# A nanobody against the protein component of ribonuclease P

The target was the protein component of ribonuclease P, the bacterial enzyme whose catalytic RNA works with this small protein to trim precursor transfer RNAs.

Target sequence: MQSRFRLSEDKRFAEIHREGLSVANRLLVVRVLKNDLSHNRYAFMVSKRLGNAVTRNRIRRRLREVVRNTRLRNGWDAVFIVRKGAESADFGALRQSARNVLSRANILDKDSEKETL

The binding site combined several surfaces. Leu21, Ser22 and Val23 lay on a strand near Trp76, Ser103 to Ala105 closed a helix, and two loops, Arg71 to Gly75 and Asn106 to Asp109, ran alongside. The site was rich in arginine, with acidic Asp109 and Asp111 close by.

The binder was a nanobody, a single antibody domain that reaches its target mainly through three loops, CDR1, CDR2 and CDR3. Its residues are numbered sequentially along the chain.

Starting binder sequence: QVQLQESGGGLVQAGGSLRLSCAVSGSIVSNYTMDWYRQAPGKQRELVASLGRNGYSVYADSVKGRFTITRDNAKNTVYLQMNSLKPEDTAVYYCHAERLIGRRSSDSEKYWGQGTQVTVSS

Structure prediction before any mutation:
């Protein structure tokens, strides 16, 4: 993921934790907060309890692919918090979980055609 | 031409209620994600509530449980019901409509109302 789309600043994480809108399902929590940029930024928080580095990096890559291939409203910072069970989910299940929380947070538009690769 | 007109603002005592309306003309309200923002003097505009085309509503933590966003498609209008109002809710409230343009682009149509003042006295 290009660095301009990456959240990495501790102060911003604290703001998102404190002030962000939160939506959850079985596999994911997403916290979103409006930014003043023309693009979105993402973080994918995968606990060490979900597996080794290979497993955790696979989950991150899949989630990055979902956000890259989904038409989303711009100008949002989004933190995905990956829950227990995601390490055993196939890509389709993880994709549907991510799209569900993004849709319920009103970041993913109902008629997004990009998700139908 | 799409236009948004807010109404229902005013002066109310703390603990009171107001209902804001956002009448949409020039298009169908259900085609848009409809948001309410607010801006207090000297502060940045902040999202208060959002209602998606899919019918999901989401709220800022500061208003959750007190504010409710709804849509009436027959009247082409979005509402913000504001209960248990606090002085901290004092702001100009703006209606916002957004939809993505085309099938493969992140470009969007965005429209703003002129705002309605809400003042909550203690």
């Amino acid at each position: 993921m290009q660095s301009r789309f990456r959240l990495s600043e501790d102060k911003r994480f604290a703001e998102i934790h404190r002030e962000g809108l939160s939506v959850a399902n079985r596999l994911l929590v997403v916290r979103v907060l409006k930014n003043d940029l023309s693009h979105n930024r993402y973080a994918f928080m995968v606990s060490k309890r979900l597996g080794n580095a290979v497993t955790r990096n696979r989950i991150r890559r899949r989630l990055r692919e979902v956000v890259r291939n989904t038409r989303l409203r711009n100008g949002w910072d989004a933190v995905f918090i990956v829950r227990k069970g995601a390490e055993s989910a196939d890509f389709g299940a993880l994709r549907q979980s991510a799209r569900n929380v993004l849709s319920r947070a009103n970041i993913l538009d109902k008629d997004s055609e990009k998700e139908t690769l | 031409q799409v236009q948004l007109q807010e109404s229902g603002g005013g002066l109310v005592q703390a603990g009171g209620s107001l209902r804001l309306s956002c009448a949409v003309s020039g298009s169908i309200v259900s085609n848009y994600t409809m948001d309410w923002y607010r801006q207090a003097p000297g502060k940045q505009r902040e999202l208060v509530a959002s209602l998606g085309r899919n019918g999901y509503s989401v709220y800022a933590d500061s208003v959750k449980g007190r504010f409710t966003i709804t849509r009436d498609n027959a009247k082409n209008t979005v509402y913000l019901q504001m209960n248990s109002l606090k002085p901290e809710d004092t702001a100009v409230y703006y209606c916002h409509a957004e939809r993505l343009i085309g099938r493969r682009s992140s470009d969007s149509e965005k429209y703003w109302g002129q705002g309605t003042q809400v003042t909550v006295s203690s």

In the starting model, CDR2 lay over Asn106 and the end of the helix, while CDR3 ran along Arg71 and Arg73. Binder Asp35 and Glu98 both formed salt bridges with target Arg73, and binder Leu47 rested on Leu21 and Trp76. Each candidate below carried one mutation and was compared with the reference, meaning the best design up to that point. All structures were modelled and every effect was judged from the modelled interface; nothing was measured, and whether any of these designs binds is unknown.

## CDR3 at Arg71 and CDR2 at Asn106

The first candidate carried Ile101→Leu. Ile101 sits in CDR3, where its backbone hydrogen-bonded to target Arg71. The mutation was predicted to be harmless, with no real change in binding, and the reference stayed as it was. Leu101 kept only a slight contact with Arg71 and the hydrogen bond was no longer seen. Since the two side chains are similar in size and both greasy, a small effect is plausible.

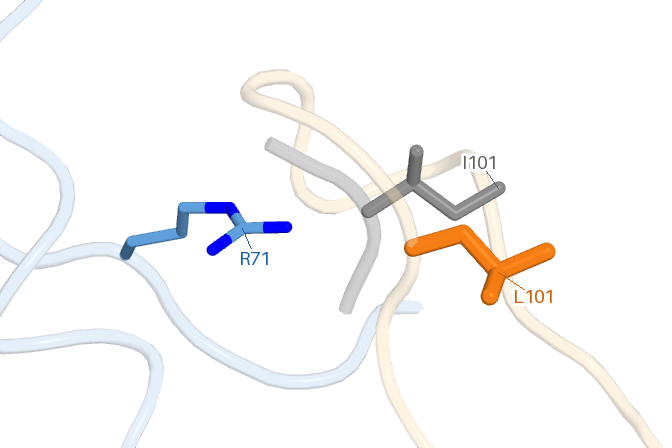
Close-up of Ile101→Leu with target Arg71; the old side chain is gray, the new one orange and the target blue. The close-ups each come from a single predicted structure, whose polar contacts are dashed; the discussion ignores those that don't recur across predictions.

The next candidate, Gly52→Asp, changed a CDR2 residue whose backbone hydrogen-bonded to target Asn106. The predicted effect was strongly negative, and the mutation was dropped. The model could not place the altered interface with confidence, so no new contacts can be described. Glycine has no side chain, and the likely problem is that there was little room for one here.

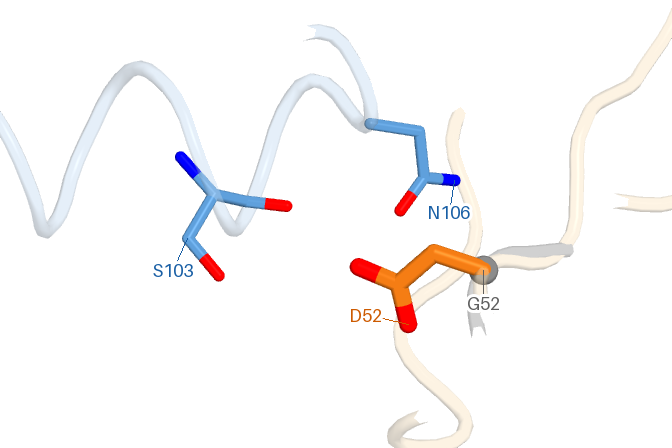
Close-up of Gly52→Asp, laid onto the earlier design's pose, with target Ser103 and Asn106.

Position 101 was then revisited with Ile101→Pro, again starting from a residue that met Arg71 through its backbone. Predicted affinity was essentially unchanged, so the reference was kept. Pro101 retained the backbone hydrogen bond to Arg71. With two quite different replacements tolerated, the side chain at this position probably contributes little.

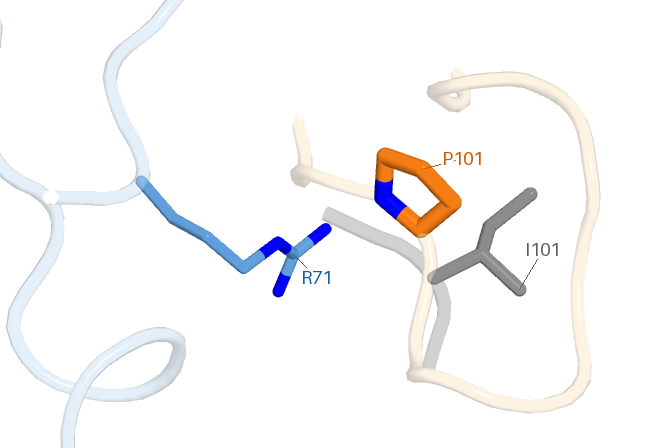
Close-up of Ile101→Pro with target Arg71.

## The edge of CDR1 and the Leu21–Ala105 patch

Ile28→Ser replaced a greasy CDR1 residue with a small polar one. Ile28 had no steady contact with the target. The candidate was expected to bind about as well as the reference, which was not replaced. Ser28 made no steady contact either, which fits the absence of an effect.

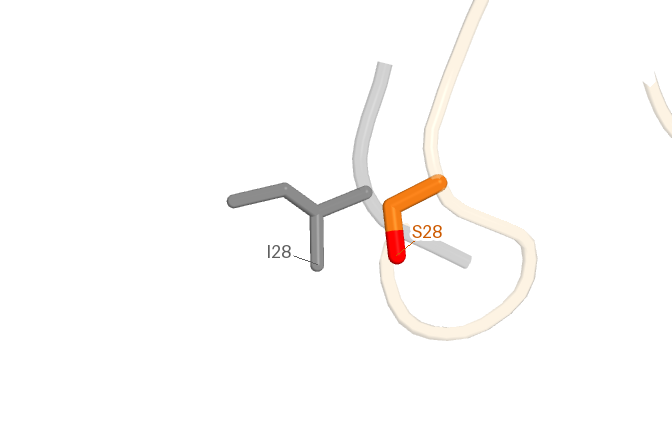
Close-up of Ile28→Ser, with no target residue close enough to be drawn.

Val58, near the end of CDR2, packed against target Leu21 and Ala105. In the candidate Val58→Glu, an acidic side chain took its place. This was expected to be a weaker binder, and it was not carried forward. The modelled pose was too uncertain to yield contacts. A plausible reason is that a longer, charged side chain suits a greasy patch poorly.

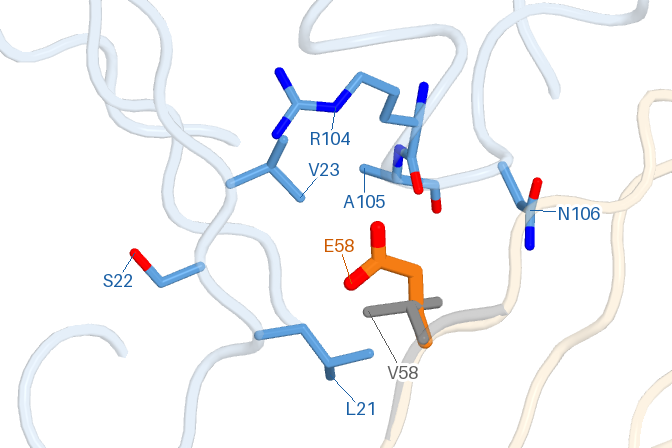
Close-up of Val58→Glu, laid onto the earlier design's pose, with target Leu21, Ser22, Val23, Arg104, Ala105 and Asn106.

Val58→Leu tested the same spot with a side chain that stayed greasy but was slightly larger than the valine resting on Leu21 and Ala105. It too was predicted to impair binding, and Val58 was retained. Again the model gave no dependable placement. Because Leu58 kept the greasy character, the extra size may be what the patch could not accommodate.

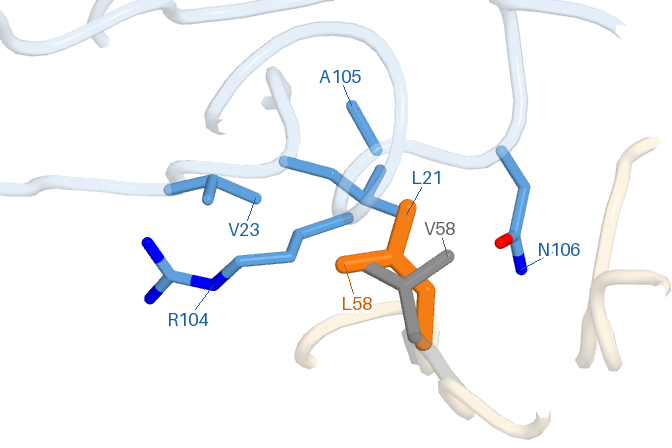
Close-up of Val58→Leu with target Leu21, Val23, Arg104, Ala105 and Asn106.

## CDR2 beside Asn106 and CDR3 beside Arg71

Leu51→Pro altered a CDR2 residue that made only slight contact with target Asn106, but lay between Ser50 and Gly52, whose backbones both hydrogen-bonded to it. The mutation was predicted to be very harmful and was rejected. No reliable pose emerged. Proline is rigid, and it may have disturbed the backbone that its neighbors used to hold Asn106.

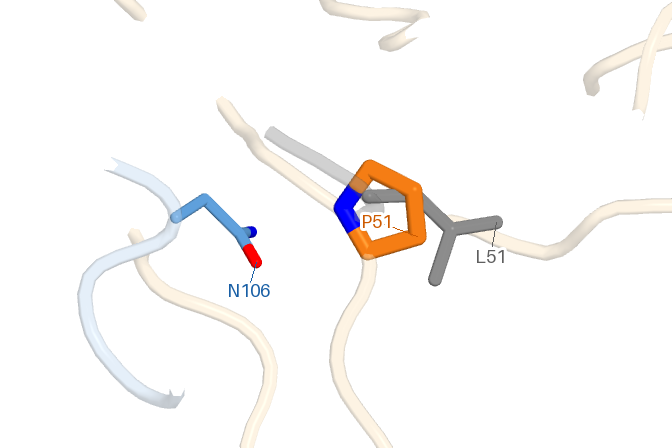
Close-up of Leu51→Pro, laid onto the earlier design's pose, with target Asn106.

The candidate Arg103→Ser shortened a CDR3 residue whose backbone hydrogen-bonded to target Arg71, and removed its positive charge. It was predicted to improve binding and became the new reference. Ser103 only grazed Arg71, and the hydrogen bond was not seen, so the contacts themselves do not account for the gain. One possibility is relief of repulsion between two positive charges.

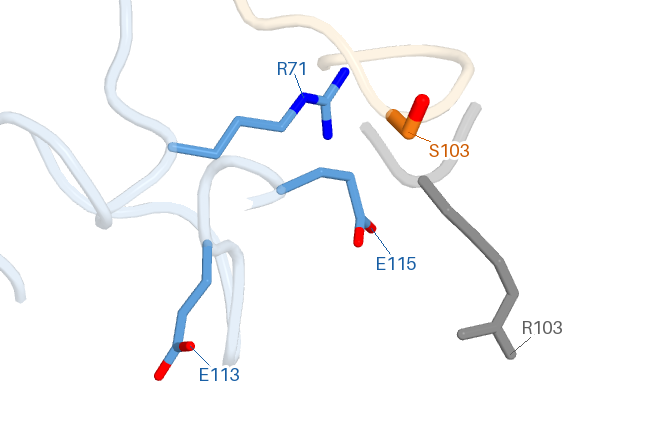
Close-up of Arg103→Ser with target Arg71, Glu113 and Glu115.

With Ser103 in place, Leu51→Gly removed the leucine side chain that lightly touched Asn106. Predicted affinity was lower, and the reference did not change. Gly51 still made the same light contact, which leaves the loss unexplained by direct contacts. The added flexibility of glycine, or the missing greasy side chain, may have left CDR2 less well supported.

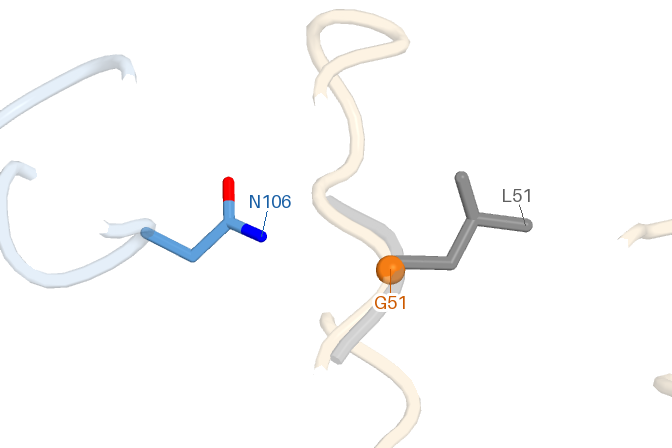
Close-up of Leu51→Gly with target Asn106.

## CDR1 over Arg73 and Asn106

Thr33→Trp placed a large aromatic residue in CDR1, where threonine had made only minor contact with target Arg73 and Asn106. The predicted effect was positive, and this candidate became the reference, now carrying both Trp33 and Ser103. Trp33 packed against Arg73, Asn106 and Asp109, and its side chain hydrogen-bonded to the backbone of Asn106. The larger surface and the added hydrogen bond probably explain the improvement.

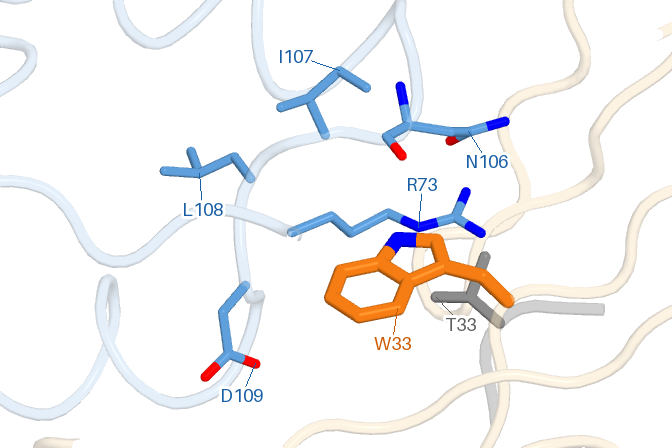
Close-up of Thr33→Trp with target Arg73, Asn106, Ile107, Leu108 and Asp109.

Trp33→Arg then exchanged that aromatic side chain, with all the contacts just described, for a long positive one. The candidate was expected to be a far weaker binder, so Trp33 remained. The model found no trustworthy arrangement. A positive charge near target Arg73 would be expected to meet repulsion, and the aromatic surface was lost as well.

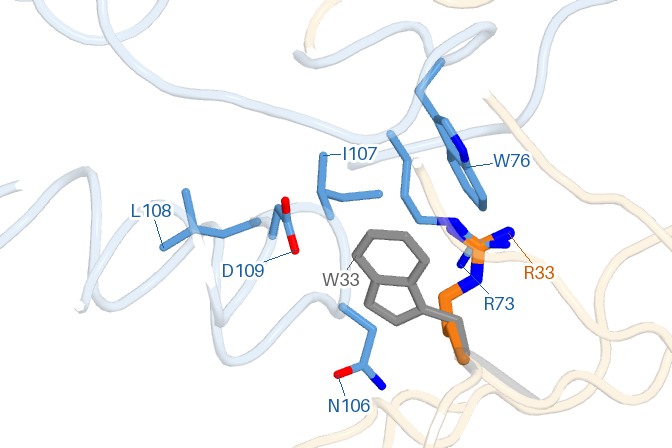
Close-up of Trp33→Arg, laid onto the earlier design's pose, with target Arg73, Trp76, Asn106, Ile107, Leu108 and Asp109.

## Arg104 and the Arg71–Arg73 loop

In CDR2, Tyr56 packed against target Arg104 while its backbone hydrogen-bonded to Asn106. Tyr56→Leu kept a greasy side chain but removed the aromatic ring and hydroxyl. It was predicted to impair binding severely and was set aside. Leu56 preserved both contacts. Elsewhere, Ser50 lost its hydrogen bond to Asn106 and Asn54 lost one to the backbone of Ser103, while binder Val58 packed on Asn106 and the backbone of binder Ser103 bonded to Arg71. The lost bonds may account for part of the drop, as may the loss of an aromatic ring against a positive arginine.

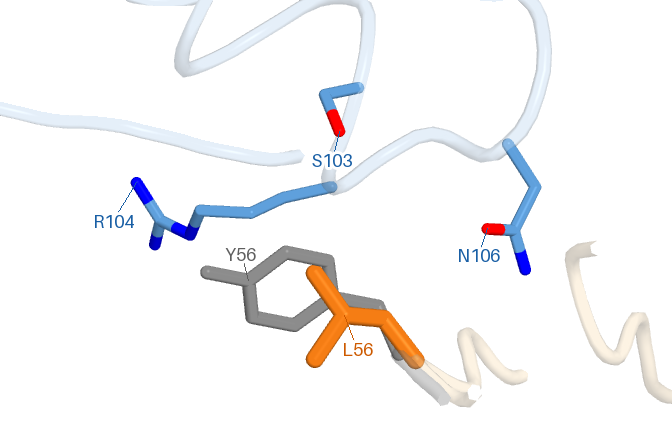
Close-up of Tyr56→Leu with target Ser103, Arg104 and Asn106.

Glu98→Asp shortened an acidic CDR3 side chain that formed a salt bridge with target Arg73. The candidate was predicted to be a stronger binder and became the reference. Asp98 maintained the salt bridge, and the backbone of binder Ser103 now hydrogen-bonded to Arg71. The negative charge was unchanged, so the shorter side chain may simply have suited the loop better.

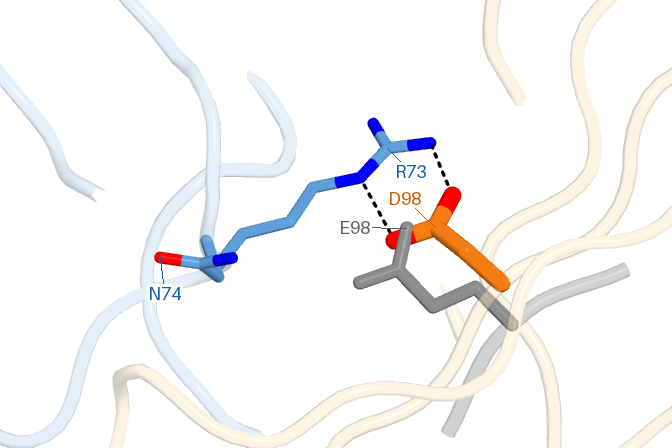
Close-up of Glu98→Asp with target Arg73 and Asn74.

Leu100→Phe enlarged a CDR3 residue that packed against target Arg71 and Asp109. Predicted affinity fell, and Leu100 was kept. Yet Phe100 touched more of the target, reaching Leu72 and Arg73 as well, and binder Tyr56 gained packing on Ser103. Binder Glu46 also came close to target Glu19, a pairing of like charges. That repulsion, or the bulk of the ring, may have outweighed the wider contact.

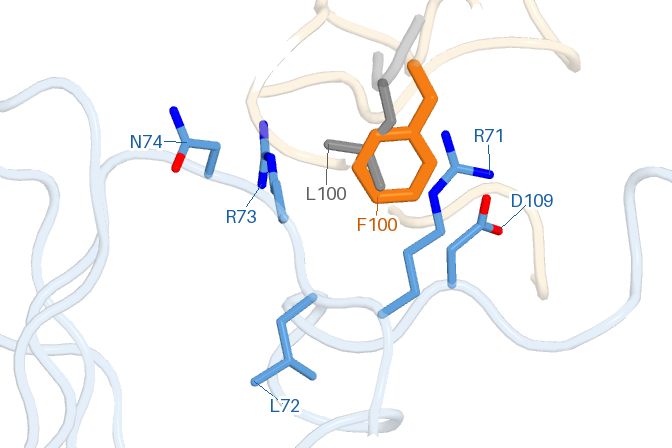
Close-up of Leu100→Phe with target Arg71, Leu72, Arg73, Asn74 and Asp109.

## CDR2 from Leu21 to Asn106

Tyr59→Phe removed only a hydroxyl from a CDR2 residue that lightly touched target Leu21. The mutation was predicted to be harmless, neither helping nor hurting, and the reference stood. Phe59 made the same light contact, suggesting that the hydroxyl had no important role.

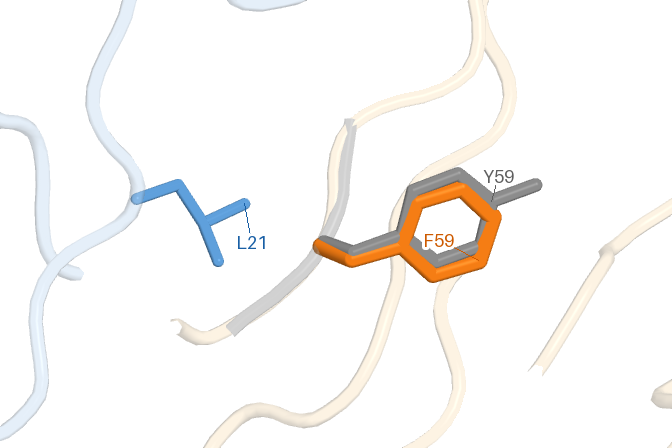
Close-up of Tyr59→Phe with target Leu21.

Gly52→Leu returned to the glycine whose backbone hydrogen-bonded to Asn106, this time introducing a greasy side chain. The predicted effect was strongly negative, and Gly52 was retained. The model again failed to settle on a pose. Aspartate and leucine differ in charge but both add bulk, which points to size as the likelier shared problem.

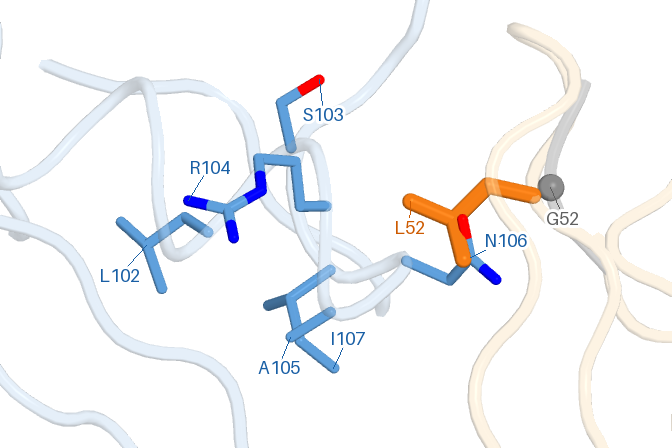
Close-up of Gly52→Leu, laid onto the earlier design's pose, with target Leu102, Ser103, Arg104, Ala105, Asn106 and Ile107.

Tyr59→Met replaced the aromatic ring beside Leu21 with a flexible greasy chain. The candidate was expected to match the reference, and it was not adopted. Met59 still touched Leu21 only lightly, although binder Leu47 gained packing on target Leu33. That extra contact brought no predicted benefit, and the ring at position 59 seems dispensable.

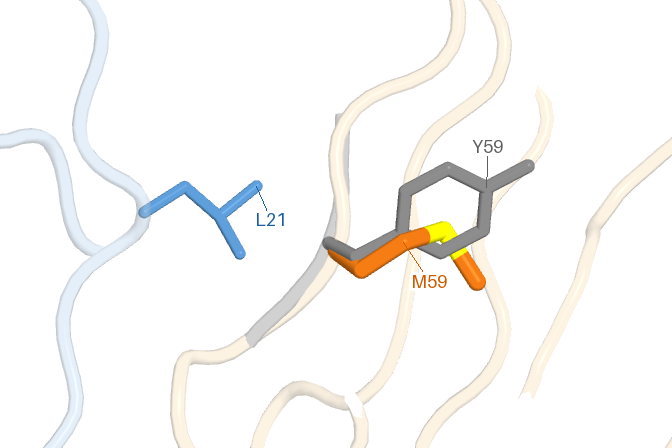
Close-up of Tyr59→Met with target Leu21.

## The final design

The best design was the reference carrying Arg103→Ser, Thr33→Trp and Glu98→Asp. It was predicted to bind far better than the starting nanobody, with a confidently modelled interface.

Final binder sequence: QVQLQESGGGLVQAGGSLRLSCAVSGSIVSNYWMDWYRQAPGKQRELVASLGRNGYSVYADSVKGRFTITRDNAKNTVYLQMNSLKPEDTAVYYCHADRLIGSRSSDSEKYWGQGTQVTVSS

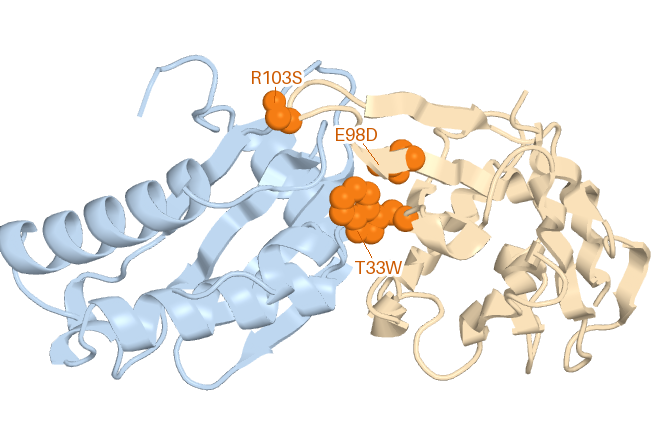
The whole final complex, with the target pale blue, the binder pale orange and the side chains that differ from the start as orange spheres.

## What this target wants from a binder

The predictions favor a binder that holds Asn106 through CDR2 and meets the arginine-rich loop with acidic and aromatic side chains. At position 33, a large aromatic residue was preferred: tryptophan covered Arg73, Asn106 and Asp109, whereas arginine was strongly disfavored. Position 98 called for a negative charge opposite Arg73, and the shorter aspartate was favored over glutamate. Asp35 made a second salt bridge with Arg73, though it was never varied.

CDR2 left little freedom. Position 52 favored glycine, since both side chains tried there were predicted to be very harmful. Position 51 favored leucine despite its slight contact, with proline worse than glycine relative to their respective references. Position 58 favored valine, small and greasy, against Leu21 and Ala105. Tyrosine was strongly preferred to leucine at position 56, beside Arg104.

In CDR3, leucine was preferred to phenylalanine at position 100, a reminder that more contact need not mean stronger predicted binding. Serine was favored over arginine at position 103, perhaps because it avoids a positive charge near Arg71, though no other replacement tested that idea. Positions 28, 59 and 101 tolerated every change tried and are the natural places to adjust other properties. Overall, the predictions advise against adding positive charge beside Arg73, bulk at positions 52 and 58, or rigidity at position 51.